The target is a ParE-like toxin domain from a type II toxin-antitoxin system in Actinomycetota. The site in question joins a helical stretch to a strand near the N-terminus and some neighbouring loop residues, and the binder is a nanobody.

Target sequence: MEYQLKFHPAAAKDLFKLAKNSKALGQIIIDNHLPKIVGDPLNAGRRKKGDLSHIFGYNFNYQRVSYRILYQVENDTVRIIALGVHDVAYKKAKKRREQ

Starting nanobody: EVQLLESGGGLVQPGGSLRLSCAASGRTSSPSVMAWFRQAPGKERELVSEIWKGGDTNYADSVKGRFTISRDNSKNTLYLQMNSLKPEDTAVYYCNARELKNGRLTRYWGQGTLVTVSS

This is the structural model for those sequences.
Amino acid sequence: MEYQLKFHPAAAKDLFKLAKNSKALGQIIIDNHLPKIVGDPLNAGRRKKGDLSHIFGYNFNYQRVSYRILYQVENDTVRIIALGVHDVAYKKAKKRREQ
Amino acid sequence: EVQLLESGGGLVQPGGSLRLSCAASGRTSSPSVMAWFRQAPGKERELVSEIWKGGDTNYADSVKGRFTISRDNSKNTLYLQMNSLKPEDTAVYYCNARELKNGRLTRYWGQGTLVTVSS
Repeated sequence: MEYQLKFHPAAAKDLFKLAKNSKALGQIIIDNHLPKIVGDPLNAGRRKKGDLSHIFGYNFNYQRVSYRILYQVENDTVRIIALGVHDVAYKKAKKRREQ
Repeated sequence: EVQLLESGGGLVQPGGSLRLSCAASGRTSSPSVMAWFRQAPGKERELVSEIWKGGDTNYADSVKGRFTISRDNSKNTLYLQMNSLKPEDTAVYYCNARELKNGRLTRYWGQGTLVTVSS
């Protein structure tokens, strides 16, 4: 199944901030992690439990820091809703999903 | 667009080695991931190995320790070093590239190169 990647506007800003602070991190997100998510969104990340069951969390490490990309899957669309260090990304996703 | 050109297939004895190459050409794209797939007679096409632009690799269990995937990003060329070949490795090997373009993961396939491992 082919998916299309879309960004919540605030998630696009999240990516911009990460890339501004580290060009290499931004490049790896764009080159590796986003393609992994859009290529197989139901398996790339782990589905969140409870009232967040429509949100997936994709985790990766870069230079010993744990990062998360949180996204929703609806039909053929993968919508990125938050990116950042793991606890911060989760809080952002919870807020942005409701908005 | 990406065009894929495979080479290096052939006939080899069990225990032998082959090196497959796949040149990716076309626009300036550097595919997000390149991979080798294979299809043996009467079987479905299966992933052999893949390498991501950031360096991550994956291998099918059946080839782990015997095959090595590598990629020269400056030449957009994918390699598969195949050592300790077995008759079970006989298949048509396909080069695959995937590129994230306009929010979609676009897939490109080569025509395939035949590898035969036989006495």

Every structure and outcome here comes from computation, and no affinity has been measured. Residues are numbered sequentially along each chain, without an antibody numbering scheme.

At the start, the nanobody's CDR2 lies against the target's helix, from Asp31 to Lys36. Ser32 of CDR1 and Leu100 of CDR3 both touch the target's Pro35, while another part of CDR3 meets the target's strand at Gln4 and Leu5. Each mutant makes one edit to the best design so far and is compared with it.

## Mutant 1: Asn102 in CDR3

With aspartate in place of Asn102, the modelled interface is essentially unchanged. Either side chain only grazes the target's Gln4, so the added charge probably has little to act on. Asparagine stays.

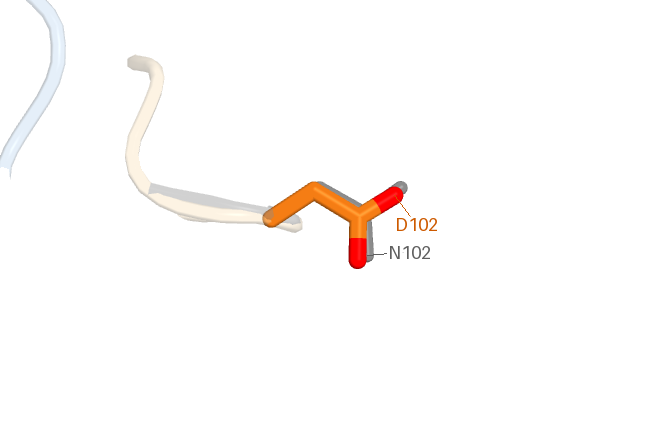
Aspartate in place of Asn102, with no target residue near enough to draw; close-ups show the old side chain in gray, the new in orange and target residues in blue. The close-ups each come from a single predicted structure, whose polar contacts are dashed; the discussion ignores those that don't recur across predictions.

## Mutant 2: Gly54 in CDR2

Leucine in place of Gly54 leaves the modelled interface about level. The glycine's backbone hydrogen bond to the target's Asn32 gives way to leucine packing against the target's Ile28. The exchange appears to be even, and the edit is not kept.

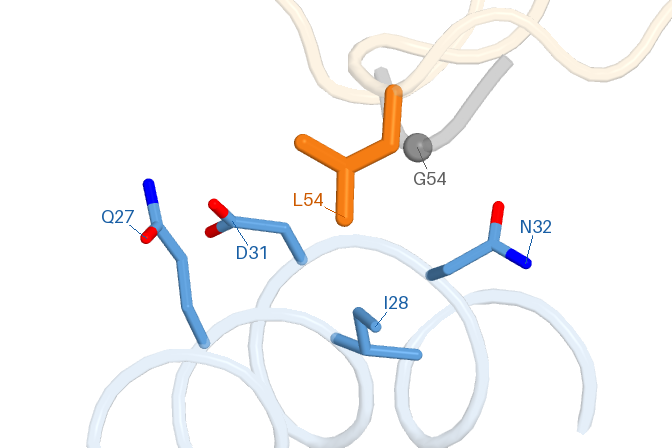
Leucine in place of Gly54, beside the target's Gln27, Ile28, Asp31 and Asn32.

## Mutant 3: Leu105 in CDR3

Put valine in place of Leu105 and the modelled interface deteriorates. Leucine lightly brushes the target's Tyr3, Pro35, Val38 and Gly39, whereas the mutant cannot be placed reliably on the target. Valine may be too short to reach this largely nonpolar patch.

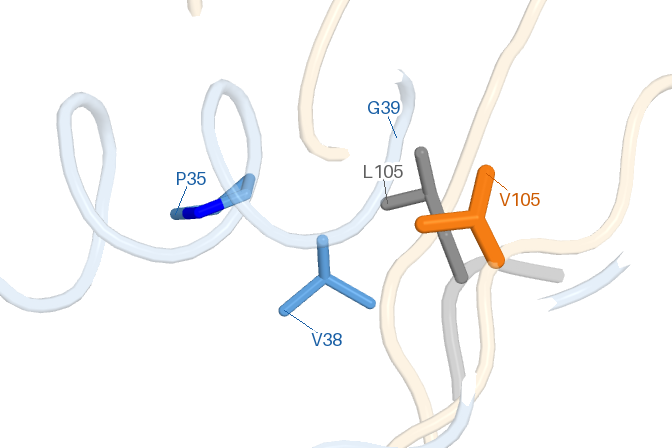
Valine in place of Leu105, near the target's Pro35, Val38 and Gly39.

## Mutant 4: Gly55 in CDR2

With arginine in place of Gly55, the modelled interface improves. Like the glycine, the arginine hardly touches the target's Asn32, so its own contacts do not explain the gain.

The changes lie elsewhere. The binder's Gly54 gains a backbone-to-backbone hydrogen bond with the target's Asp31, and its Asp56 now packs against the target's Asn32 and Lys36. Meanwhile, the binder's Lys53 loses its salt bridge to Asp31, and Trp52 and Leu100 come away from the target's Pro35. Replacing a flexible glycine may reseat the loop. This mutant becomes the best design so far.

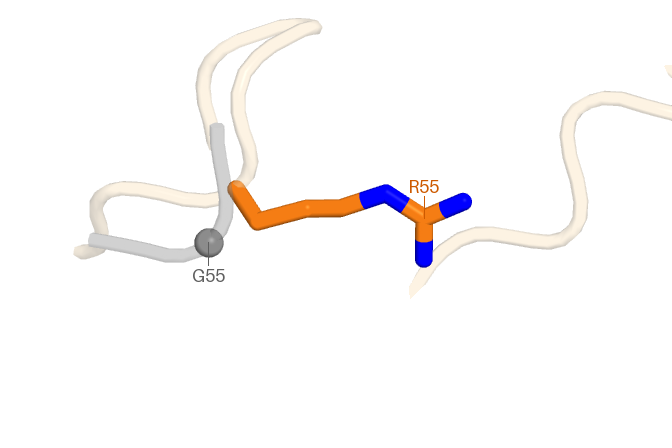
Arginine in place of Gly55, with no target residue close enough to show.

## Mutant 5: Ser32 in CDR1

Isoleucine in place of Ser32 makes the modelled interface deteriorate sharply. Serine rests against the target's Pro35, but with isoleucine no dependable binding pose emerges. A branched, nonpolar side chain may fit poorly here.

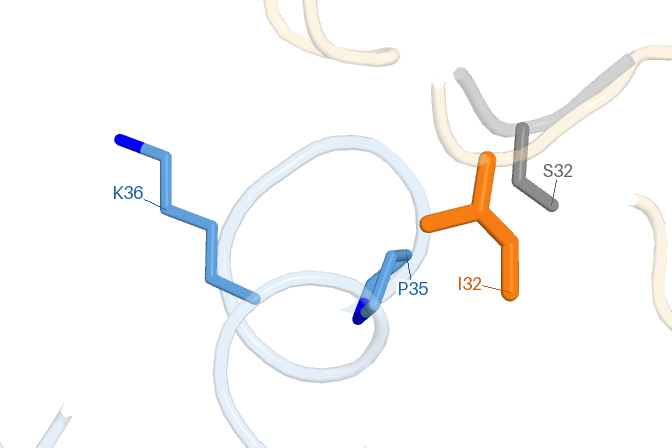
Isoleucine in place of Ser32, overlaid on the earlier design's pose by the target's Pro35 and Lys36.

## Mutant 6: Gly103 in CDR3

With tyrosine in place of Gly103, the modelled interface deteriorates badly. The backbone-to-backbone hydrogen bond with the target's Leu5 survives, tyrosine adds packing on that residue, and the binder's Arg107 gains a salt bridge to the target's Glu2. However, the binder loses backbone hydrogen bonds from Asn102 to the target's Gln4 and from Gly54 to its Asp31. The loop may need a shape that glycine adopts most easily.

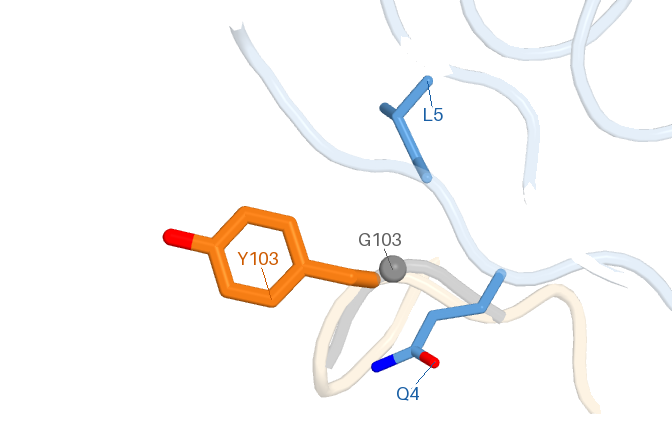
Tyrosine in place of Gly103, next to the target's Gln4 and Leu5.

## Mutant 7: Ser32 in CDR1

Glycine in place of Ser32 causes a large deterioration in the modelled interface. The packing on the target's Pro35 goes, leaving only a faint touch on its Asp31. The binder's Leu100 picks up the target's Val38, but Gly54 loses its bond to Asp31 and Asp56 loses its packing on the helix. A side chain here may help hold CDR2 in position.

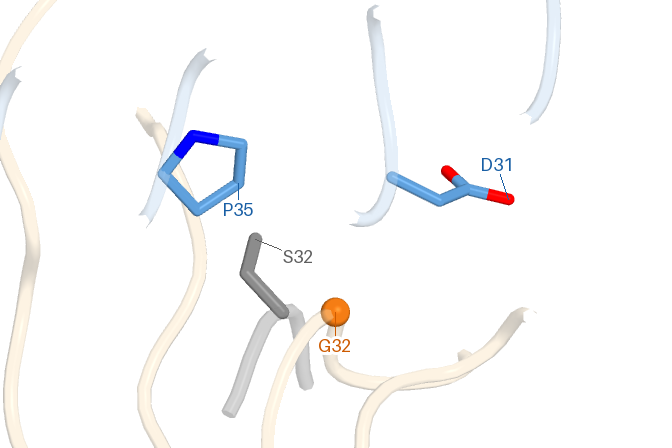
Glycine in place of Ser32, with the target's Asp31 and Pro35.

## Mutant 8: Arg104 in CDR3

Given valine in place of Arg104, the modelled interface deteriorates steeply. In the best design so far, arginine packs against and hydrogen-bonds to the target's Gln4 and forms a salt bridge with its Asp76. The mutant has no convincing pose, plausibly because valine lacks both the reach and the charge for that role.

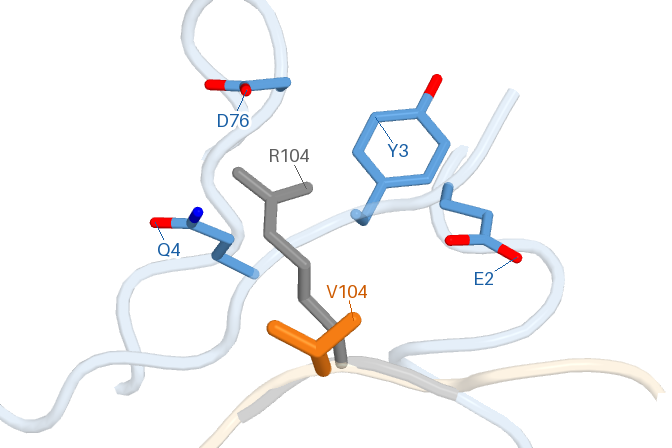
Valine in place of Arg104, among the target's Glu2, Tyr3, Gln4 and Asp76.

## Mutant 9: Leu105 in CDR3

Isoleucine in place of Leu105 makes little difference to the modelled interface. Leucine by now packs on the target's Val38, and isoleucine does the same. The binder's Leu100 gains packing on the target's Pro35 and Val38, and Arg107 forms a salt bridge with its Glu2, while the binder's Asn102 loses its backbone bond to Gln4. Given the earlier valine result, size may matter more here than branching. Leucine is retained.

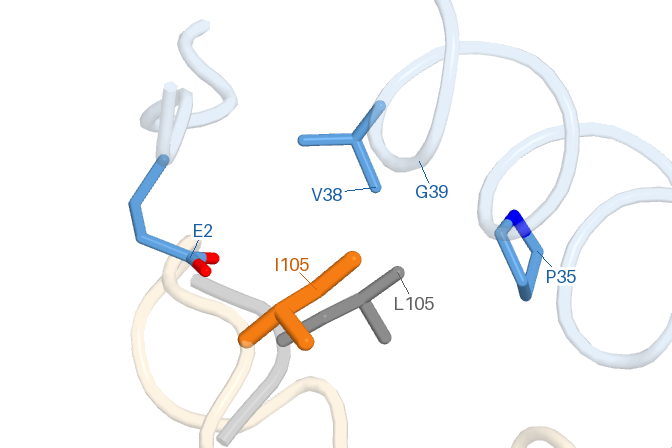
Isoleucine in place of Leu105, near the target's Glu2, Pro35, Val38 and Gly39.

## Mutant 10: Ser32 in CDR1

With asparagine in place of Ser32, the modelled interface holds steady. The new side chain keeps the packing on the target's Pro35 and hydrogen-bonds to the backbone of its Asp31. The binder's Trp52, Lys53 and Leu100 gain contacts with the helix, while Gly54 and Asp56 lose some. Alongside isoleucine and glycine, this suggests that the position suits a modest polar side chain. Serine stays.

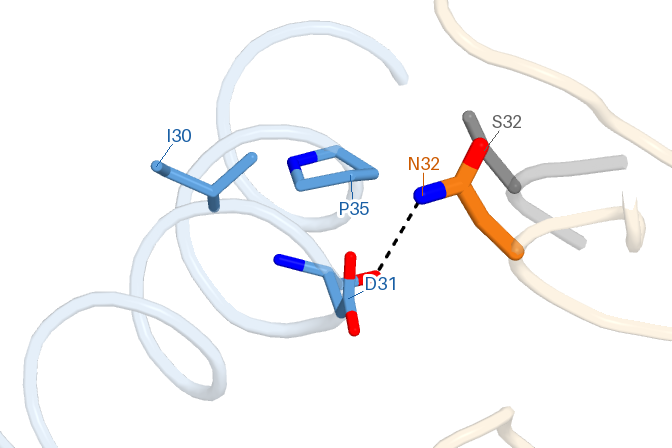
Asparagine in place of Ser32, by the target's Ile30, Asp31 and Pro35.

## Mutant 11: Trp52 in CDR2

Phenylalanine in place of Trp52 improves the modelled interface. Tryptophan packs against the target's Asn32 and Lys36, and phenylalanine keeps those contacts while also reaching Pro35. The smaller ring seems to sit more snugly on the helix, where proline offers a good surface for an aromatic face. This is now the best design so far.

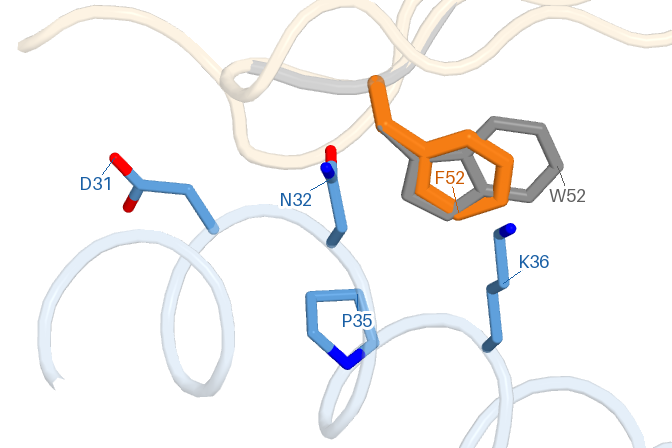
Phenylalanine in place of Trp52, facing the target's Asp31, Asn32, Pro35 and Lys36.

## Mutant 12: Gly103 in CDR3

With serine in place of Gly103, the modelled interface deteriorates. Serine preserves the backbone pairing with the target's Leu5 and adds a hydrogen bond to that same backbone. Yet the binder's Asn102 and Arg104 both lose hydrogen bonds to the target's Gln4. As with tyrosine, a local gain appears to come at the neighbours' expense.

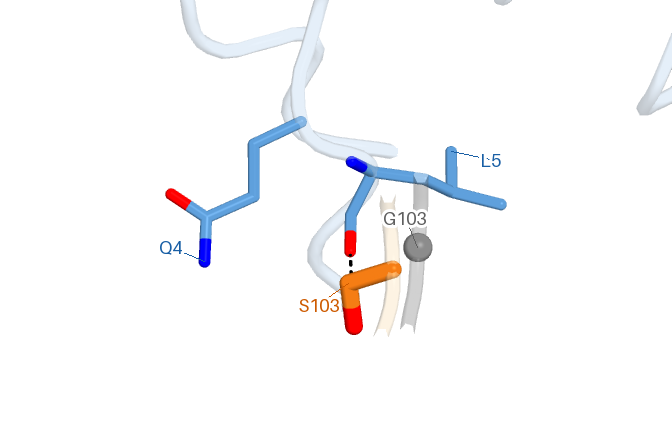
Serine in place of Gly103, beside the target's Gln4 and Leu5.

## Mutant 13: Lys53 in CDR2

Tyrosine in place of Lys53 brings a severe deterioration of the modelled interface. Both residues pack on the target's Asp31, so the contacts leave the drop unexplained. Lysine's positive charge may be useful beside that aspartate even without a direct salt bridge.

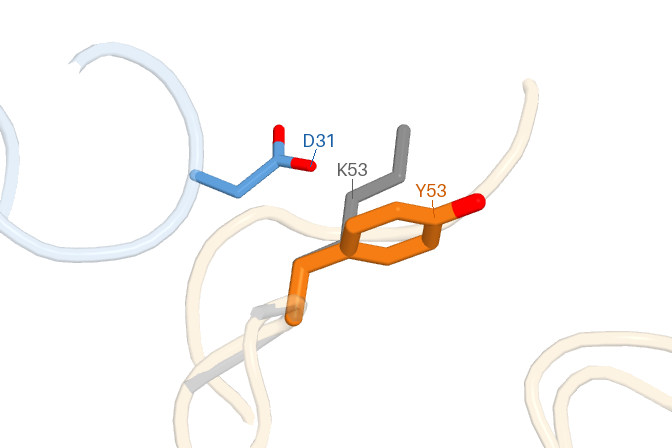
Tyrosine in place of Lys53, next to the target's Asp31.

## Mutant 14: Phe52 in CDR2

With tyrosine in place of Phe52, the modelled interface stays much the same. Both rings pack against the target's Asn32, Pro35 and Lys36, and the hydroxyl seems to be tolerated without adding anything. Phenylalanine remains.

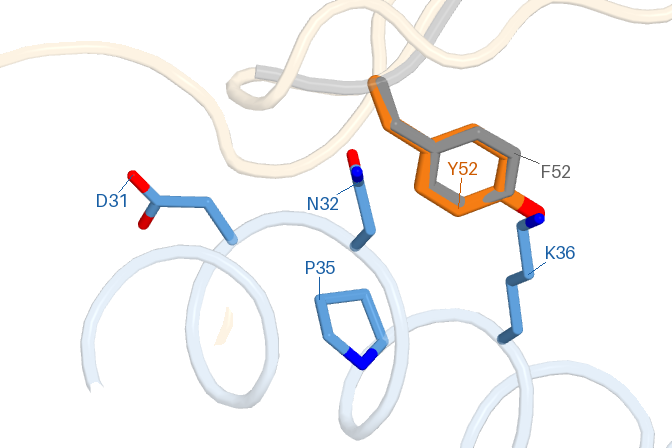
Tyrosine in place of Phe52, with the target's Asp31, Asn32, Pro35 and Lys36.

## Mutant 15: Phe52 in CDR2

Put arginine in place of Phe52 and the modelled interface deteriorates greatly. Where the ring covered the target's Asn32, Pro35 and Lys36, the mutant yields no trustworthy pose. Losing the aromatic face and bringing a positive charge near Lys36 could both contribute.

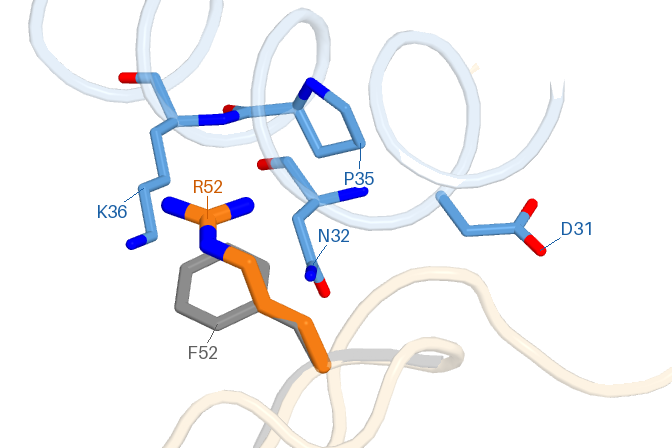
Arginine in place of Phe52, overlaid on the earlier design's pose near the target's Asp31, Asn32, Pro35 and Lys36.

## Mutant 16: Phe52 in CDR2

With histidine in place of Phe52, the modelled interface again deteriorates sharply. Histidine still packs on the target's Asn32 and Lys36 but misses Pro35. Tryptophan missed it too, so the smaller, more polar ring is probably part of the problem.

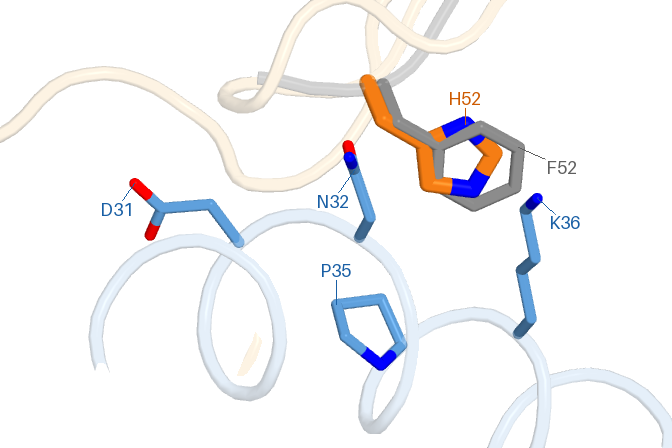
Histidine in place of Phe52, near the target's Asp31, Asn32, Pro35 and Lys36.

## Mutant 17: Leu100 in CDR3

Tryptophan in place of Leu100 improves the modelled interface. Leucine only skims the target's Leu5 and Val38, whereas tryptophan packs against Leu5, Leu34, Pro35 and Val38. The broad ring appears to fill a hydrophobic patch between strand and helix.

The binder's Arg104 and Arg107 also gain hydrogen bonds with the target's Glu2, and Leu105 gains packing on the target's Pro35 as the binder's Ser32 loses it. The edit is kept.

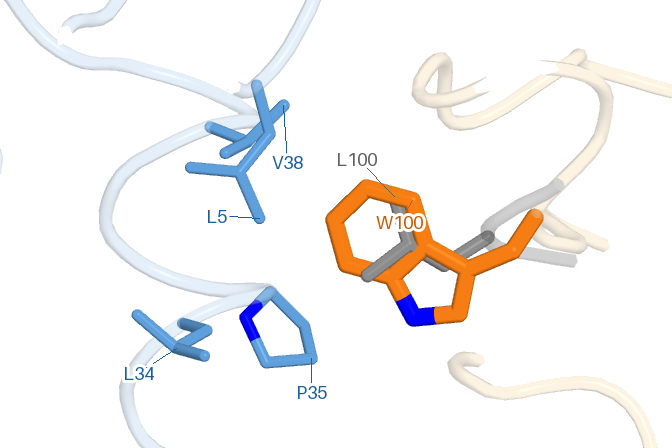
Tryptophan in place of Leu100, against the target's Leu5, Leu34, Pro35 and Val38.

## The resulting design

The best design overall carries arginine in place of Gly55, phenylalanine in place of Trp52 and tryptophan in place of Leu100. Its modelled interface is confidently predicted and greatly improved over the start.

Final nanobody: EVQLLESGGGLVQPGGSLRLSCAASGRTSSPSVMAWFRQAPGKERELVSEIFKGRDTNYADSVKGRFTISRDNSKNTLYLQMNSLKPEDTAVYYCNAREWKNGRLTRYWGQGTLVTVSS

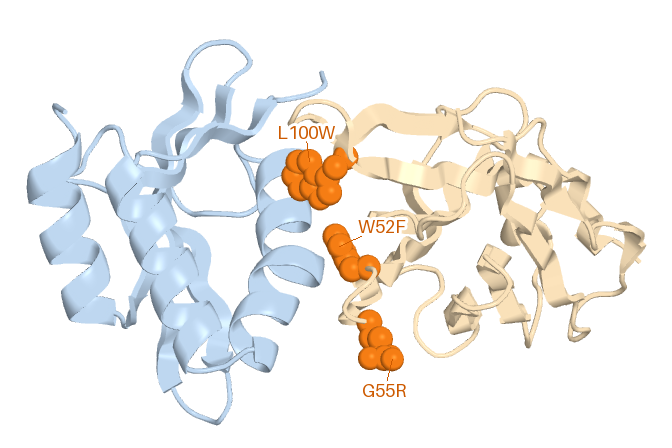
The whole final complex, with the target in pale blue, the binder in pale orange and the side chains that differ from the start as orange spheres.

## What this target wants

The predictions favor hydrophobic cover around the target's Pro35. That means phenylalanine or tyrosine at binder position 52, tryptophan at 100 to span strand and helix, and leucine or isoleucine at 105 against the target's Val38.

Polar contacts frame this core. In CDR2, the models favor Lys53 beside the target's Asp31 and arginine at 55, whose benefit seems indirect. The final design also has Gly54 bonding to the helix through its backbone and Asp56 forming a salt bridge with the target's Lys36. In CDR3, the predictions favor Gly103 pairing with the backbone of the target's Leu5, and Arg104 reaching its Glu2, Gln4 and Asp76. In CDR1, they favor serine or asparagine at 32.

The choices they disfavor are isoleucine or glycine at 32, arginine or histidine at 52, tyrosine at 53, valine at 104 or 105, and tyrosine or serine at 103, where the added contacts come with losses next door.